The target is the putative tail fiber protein gp53-like C-terminal domain-containing protein from Enterobacteriaceae.

Target sequence: MTGVFDSNGYLKIPAIIGGVKKTLIIQWGQGNNTPSATSQTSYPIPFPEKVFQVIPIGFQVAGNQQSFVTLNSTTPLDKFTWNGFFVPGGTAPSLSSQAGQVSCRYIVIGW

Starting minibinder sequence: SLYRELAAKVQITEEQLQNMERQAEMAFERLSKESPEDGEEFMSIMRNAISLMKARRDSPEAKSIYIIFAQTLAVLQQ

Predicted starting complex, target first:
């Protein structure tokens, strides 16, 4: 079993996928937003063949406000893109304009 | 850590753990036909994860592990 068990890490598991023996890879980590723009987060290692699913989970809320993310592009083997939204109380959500205000923690599965 | 945020949102039930055991056994059988060594490696990982989840299901660590392994098993059913 091969893996790096850190804040940004991965685990490799032997498995049968679609009737074929492959190495399933699970990765995790965190990216921070690009202010007023689409954000990009690189995986600890690139996938050899396919990204199956990116799962954005939890995000830090600066101060006492809510934040959320939406996924943009998840097809590349080495990264995904996302948008971080800041939700101050009593107003509509807006694309975060401050660096580090929104973080995207993620799990990604592929092979 | 990433897994502590996940733990705040997950409740692990006995039914979910029993389902994970069944899914793991099915995936183990398929993999073992191709490679007994890989089957044992897979099942060792799953047994350790399931044992932790059974023993400490309310802990943030177990909840984080649950999310990861539930997604793993879901992939293996497709």
């Amino acid at each position: 079993m091969t893996g790096v068990f850190d804040s940004n890490g991965y685990l490799k598991i032997p498995a049968i996928i679609g009737g074929v023996k492959k190495t399933l890879i699970i990765q995790w980590g965190q990216g921070n937003n690009t202010p007023s723009a689409t954000s990009q987060t690189s995986y600890p290692i690139p996938f050899p063949e396919k990204v199956f699913q990116v799962i954005p989970i939890g995000f830090q809320v600066a101060g006492n406000q809510q934040s959320f993310v939406t996924l943009n592009s998840t097809t590349p083997l080495d990264k995904f893109t996302w948008n971080g939204f800041f939700v101050p109380g009593g107003t509509a959500p807006s694309l975060s304009s401050q660096a580090g205000q929104v973080s995207c923690r993620y799990i990604v599965i592929g092979w | 850590s990433l897994y502590r945020e996940l733990a705040a949102k997950v409740q692990i039930t006995e039914e979910q753990l029993q389902n994970m055991e069944r899914q793991a056994e099915m995936a183990f059988e398929r993999l073992s036909k191709e490679s007994p060594e890989d089957g044992e490696e897979f099942m060792s990982i799953m047994r350790n994860a399931i044992s932790l989840m059974k023993a400490r299901r309310d802990s943030p660590e177990a909840k984080s592990i649950y999310i990861i392994f539930a997604q793993t098993l879901a992939v293996l059913q497709q």

All structures here, and the effects of every swap, are computed rather than measured.

How would D38K, L76V and Q78Y in the binder change its interaction with the target?

Prediction: They would weaken it, so the starting design remains the reference. There, binder D38 forms a salt bridge with target K21, while binder L76 and Q78 rest on target A15 and F52, respectively. A lysine facing K21 could turn attraction into repulsion, but the mutant cannot be placed reliably on the target, so its contacts are unknown.

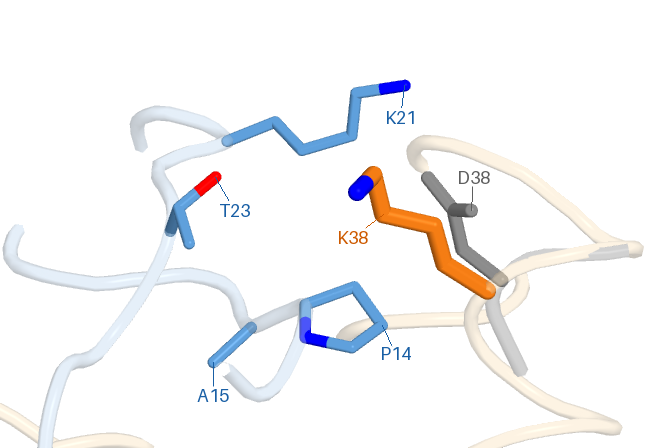
D38K overlaid on the earlier pose near target P14, A15 and K21, with the old side chain gray, the new one orange and target residues blue. Throughout, dashed lines are the polar contacts of just the one model drawn; some don't hold up in repeat predictions, and the text doesn't count them.

What do L2E, E34Q, D38E and V75I mean for target engagement?

Prediction: Probably weaker engagement, and the reference stands. Before the swaps, binder L2 lies against target I57 and R105, and binder V75 against target F52, I109 and W111. Added charge or bulk might fit these largely hydrophobic sites poorly, though the mutant gives no dependable pose to check.

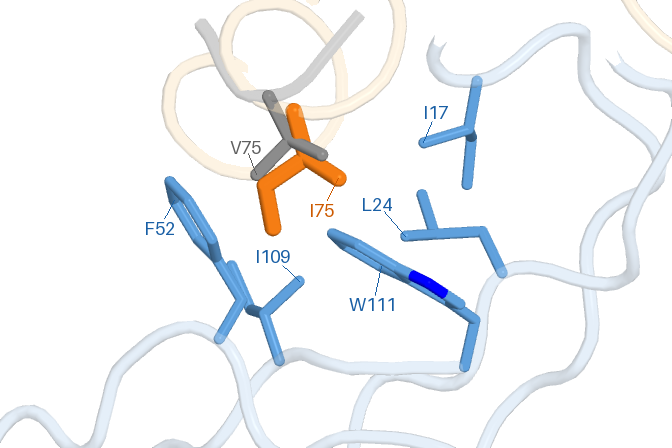
V75I superimposed on the earlier pose, beside target F52, I109 and W111.

Is the Y3W, R30F, I45L mutant expected to strengthen or weaken binding?

Prediction: It is expected to weaken binding and is dropped. Of the three original binder residues, only I45 makes firm contact, with target M1 and I13. Leucine's different branching could matter there, but the mutant's placement is too uncertain to show a cause.

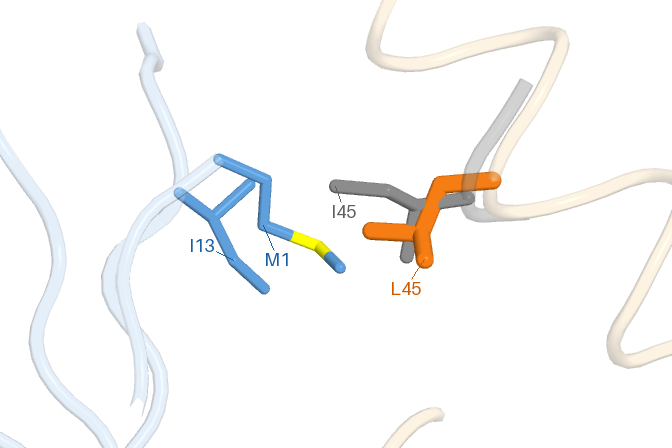
I45L laid onto the earlier pose, next to target M1 and I13.

Does the L2I, R30E, G39A mutant bind less or more avidly than the reference?

Prediction: More avidly, and it becomes the reference. In the binder's second helix, E30 settles against target I16, which arginine only grazed. However, binder I2 loses leucine's contacts with target I57 and R105, and position 39 has no stable target contact before or after. The contacts do not clearly explain the gain.

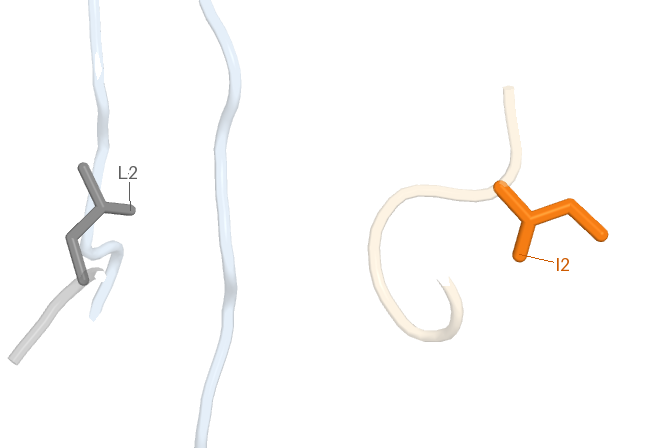
L2I with the old binder laid onto the new pose, and no target residue near enough to draw.

Is the effect of Y3F, M46F, Q71L and T72A on affinity enhancing, neutral or detrimental?

Prediction: Strongly enhancing, and all four swaps are kept. Binder F3 meets target W28 and I107, whereas tyrosine only brushed target P56. Binder F46 firms up a marginal contact with target I13, and binder L71 lies on target I107, where glutamine met I55 and I109. The smaller A72 only skims target L24, on which threonine rested.

The pose also shifts, bringing binder I2 against target R105, Y106 and I107, while some contacts go, including a hydrogen bond from binder E41 to the target M1 backbone. A better hydrophobic match to the target's strands plausibly explains the gain, though no single swap can take the credit.

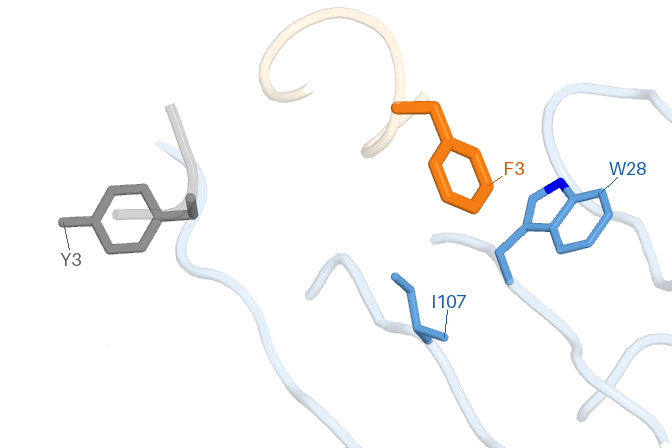
Y3F beside target W28 and I107, with the old binder laid onto the new pose.

Do S1T, F42M and L71M compromise binding relative to the reference?

Prediction: Yes, they compromise it and are discarded. Binder M42 keeps phenylalanine's contact with target P14 but trades I13 for M1, and binder F46 also leaves I13. Disturbed packing here may outweigh the gains, which pair binder T1, F28 and M71 with target S7, I13 and I109, respectively.

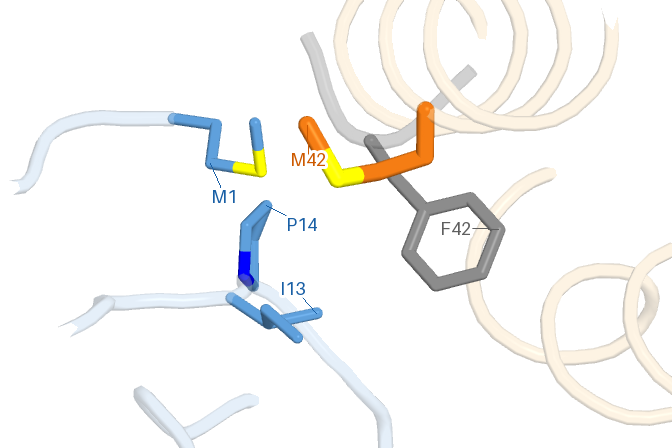
F42M with target M1, I13 and P14.

How would I2L, D38E and E41T change the interaction with the target?

Prediction: They would weaken it greatly, so the reference holds. Binder E38 preserves the salt bridge to target K21, and binder T41 still touches target P14. Binder L2 keeps three of isoleucine's partners but loses target I107. That hints at a preference for isoleucine's shape, although so small a change hardly explains so large a drop.

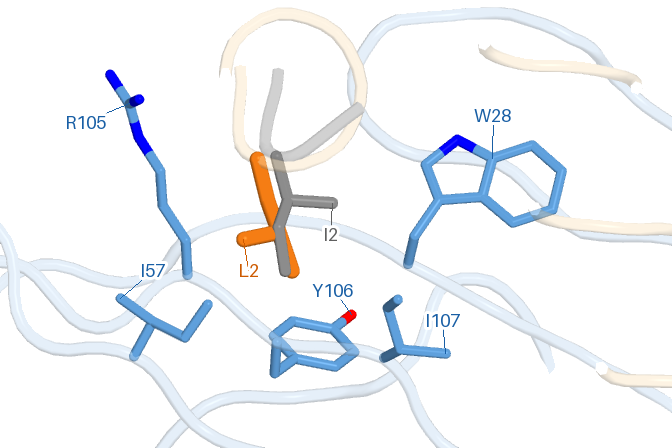
I2L among target I57, R105, Y106 and I107.

What follows for target engagement from F3I, D38W and I68W?

Prediction: Probably much weaker engagement, and the mutant is set aside. Binder I3 loses the ring's contacts with target W28 and I107. Binder W38 gains a hydrogen bond to the target A15 backbone but cannot form the K21 salt bridge. Binder W68 adds target I26 and I107 to its partners F5 and W28, while binder I2 loses target Y106 and I107. The extra bulk apparently cannot make up for the lost ring and charge.

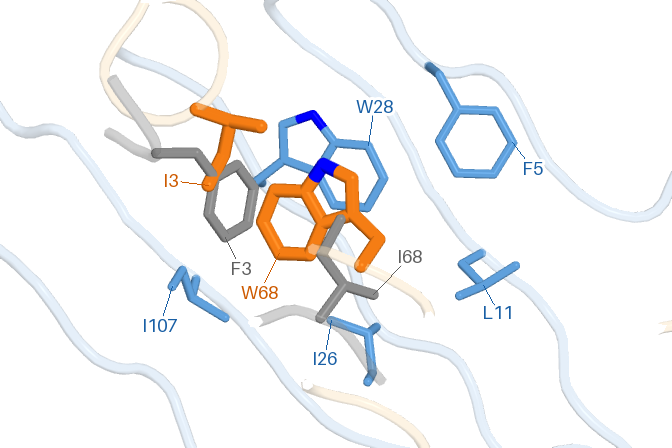
I68W and F3I near target F5, I26, W28 and I107.

Should the A27L, A49G, S64A mutant be expected to strengthen or weaken binding?

Prediction: It should strengthen binding, and it takes over as the reference. None of these positions holds a lasting target contact before or after, and the one addition is binder S35 against target K21. The swaps might adjust how the binder's helices sit together, but the contacts leave the reason open.

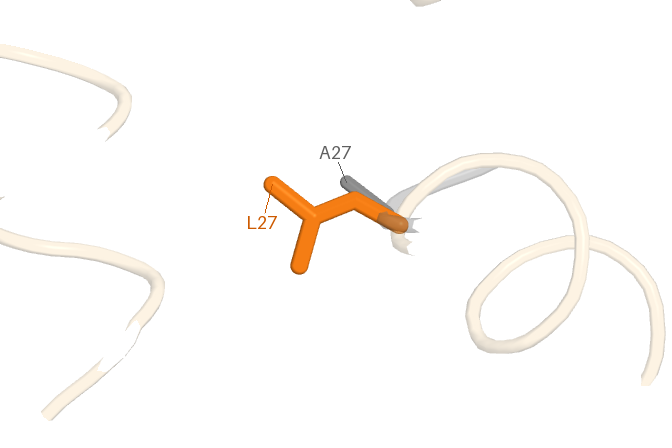
A27L, with no target residue close enough to show.

With E5I alone, does the binder hold the target less or more avidly than the reference does?

Prediction: More avidly, and the swap is carried forward. Binder E5 formed a salt bridge with target R105, whereas I5 leans on target I57. Binder S1 also gains a backbone hydrogen bond to R105, and binder L71 reaches target I109. Covering a hydrophobic strand residue seems worth more here than the ion pair, perhaps because water competes for charged groups.

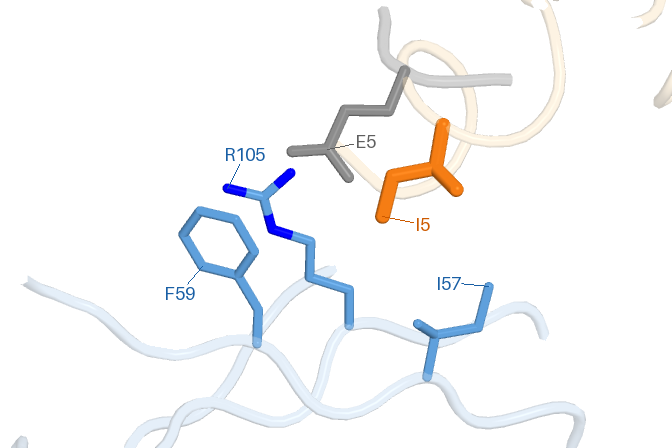
E5I beside target I57, F59 and R105.

Would you class I5V, F46H and L76F as enhancing, neutral or detrimental for affinity?

Prediction: Strongly detrimental, and none is retained. The shorter binder V5 scarcely reaches target I57, and the more polar H46 loosens its contact with target I13. Binder F76 touches only target A15, where leucine also covered I17 and L24. Hydrophobic packing thins at three sites, and any of them could contribute.

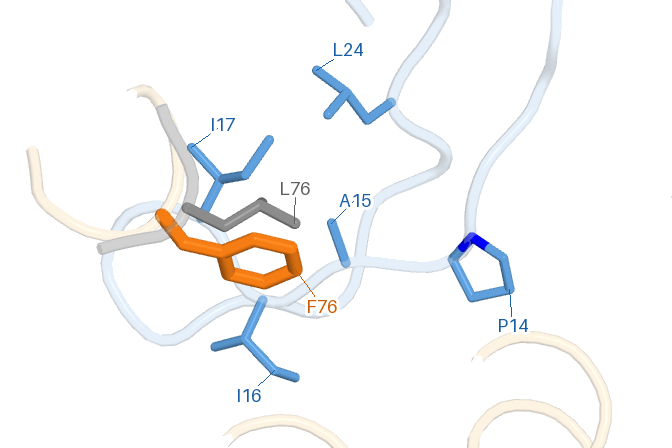
L76F with target A15, I17 and L24.

Is binding compromised by S1N, I2L, I5E and G49A, compared with the reference?

Prediction: Yes, severely, so the reference is unchanged. Binder N1 and L2 keep their predecessors' partners, and A49, like glycine, has none. The visible difference is that binder E5 gives up target I57 for the R105 salt bridge. Undoing a favorable swap probably accounts for part of the loss.

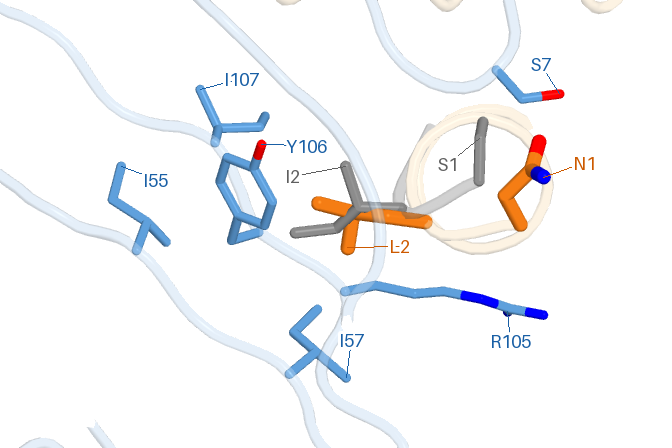
I2L and S1N near target S7, I57, R105 and I107.

How would the interaction respond to E30D, L31E, E34K and D38L?

Prediction: It would weaken sharply, and the mutant is rejected. Binder positions 30 and 34 both let go of target I16. Binder E31 retains only I16, where leucine also spanned target P14, A15 and K21. Binder L38 now touches all four, but without the salt bridge to K21. This patch seems to care where the leucine and the acid each sit.

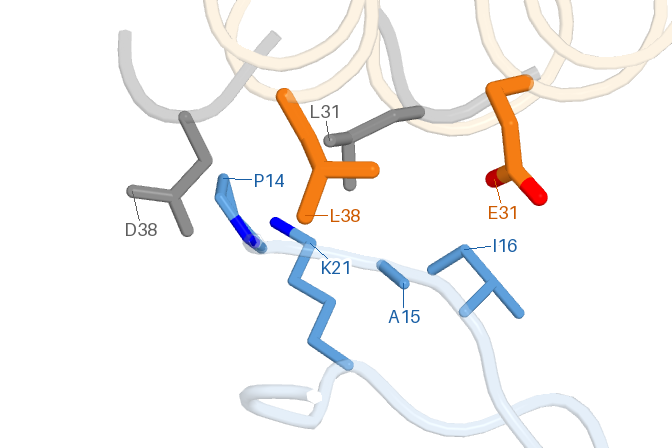
D38L and L31E with target P14, A15, I16 and K21.

What consequence do I2L, I5E and E30R have for target engagement?

Prediction: Probably far weaker engagement, leaving the reference in place. Binder L2 gains target W28 but loses R105 and Y106, binder E5 again exchanges target I57 for the R105 salt bridge, and binder R30 comes away from target I16. The backbone hydrogen bond from binder S1 also disappears. All three swaps restore starting residues, and their effects cannot be separated here.

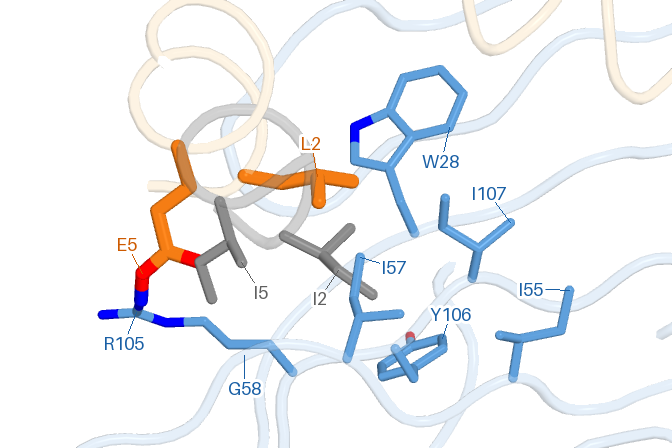
I2L and I5E among target W28, I57, R105 and Y106.

Is I2R on its own expected to strengthen or weaken binding?

Prediction: It is expected to weaken it, so isoleucine stays. Binder R2 touches target F59 and R105, abandoning I57, Y106 and I107. Its neighbors suffer too, as binder S1, F3 and I5 lose their links to target R105, W28 and I57, respectively. A long, positive side chain beside the target's own arginine plausibly unsettles this end of the first helix.

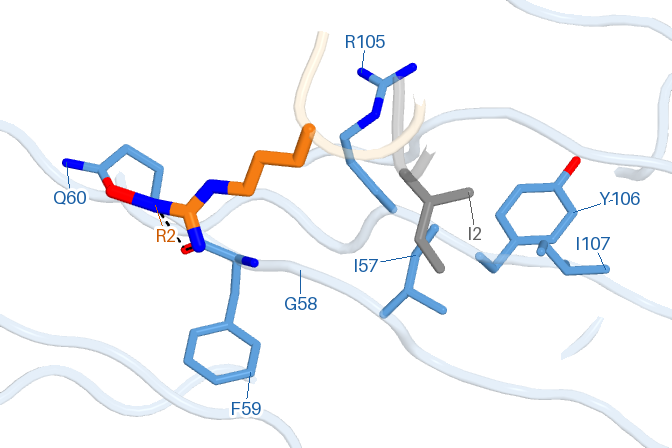
I2R near target I57, F59, R105 and I107.

Would the I2F, V75W, L76I mutant bind less or more avidly than the reference?

Prediction: Much less avidly, and it is not adopted. Binder F2 picks up target W28 but loses I57 and Y106, and binder I5 also slips off I57. In the fourth helix, W75 adds target L24 to its partners F52 and I109, while I76 loses target I17. All three positions remain hydrophobic, which suggests that size and shape matter as well.

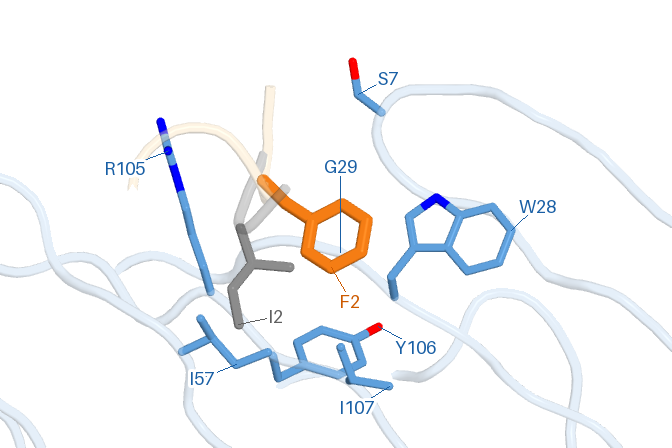
I2F with target W28, I57, R105 and Y106.

Do S1N, F3Y and Q77E compromise binding relative to the reference?

Prediction: Yes, they do, and the reference is kept. Binder N1 touches target S7 in place of the backbone hydrogen bond to R105. Binder Y3 only grazes target D6 and W28, where phenylalanine sat against W28 and I107, and binder I5 loses target I57. Position 77 has no regular partner either way. Tyrosine's hydroxyl may suit this nonpolar site poorly, though the swap is not tested alone.

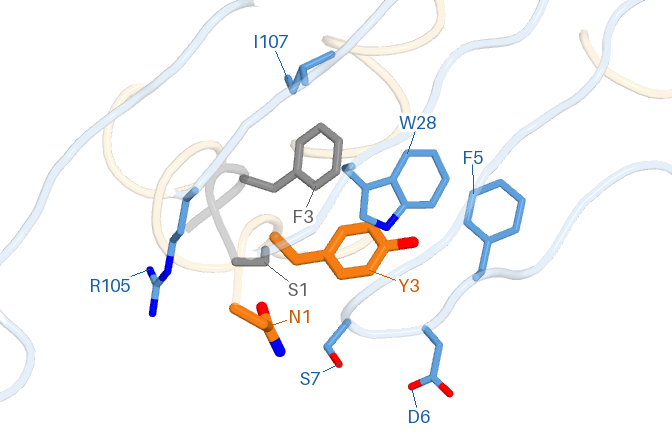
F3Y and S1N beside target D6, S7, W28 and R105.

The best design overall is the reference established by E5I, which is predicted to bind far better than the start. It carries L2I, Y3F, E5I, A27L, R30E, G39A, M46F, A49G, S64A, Q71L and T72A.

Final sequence: SIFRILAAKVQITEEQLQNMERQAEMLFEELSKESPEDAEEFMSIFRNGISLMKARRDSPEAKAIYIIFALALAVLQQ

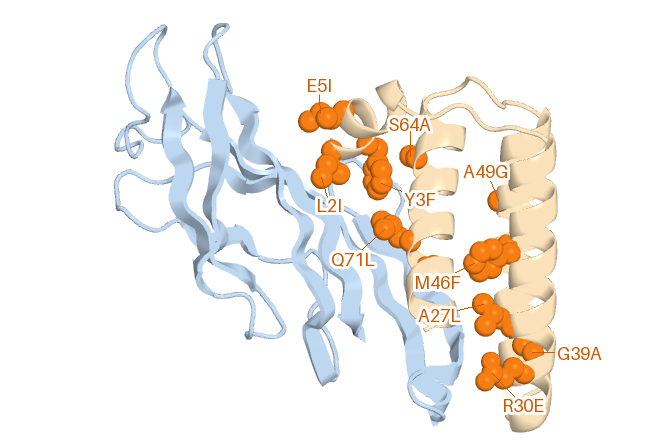
The final complex, with the target pale blue, the binder pale orange and side chains that differ from the start as orange spheres.

The predictions favor a binder that covers the target's strands with closely fitted hydrophobic side chains. In the first helix, that means I2 against target I57 and R105 to I107, F3 against target W28 and I107, and I5 and L6 against target I57. Only positions 2 and 5 are tested singly, so the other preferences are less certain.

In the middle helices, the favored arrangement has binder L31 across target P14 to I16, binder E30 and E34 beside I16, and binder F42, I45 and F46 around target I13. Binder D38 supplies an acid for target K21. The fourth helix adds aliphatic contacts, with I68 on target I26 and W28, L71 on target I107 and I109, V75 on target F52 and I109, and L76 on target A15, I17 and L24.

The predictions argue most directly against arginine at binder position 2 and glutamate at 5, even though the latter makes a salt bridge. More tentatively, they disfavor leucine or phenylalanine at 2, charge at 31, removing the acid at 38, and replacing L76 or the phenylalanines at 3, 42 and 46.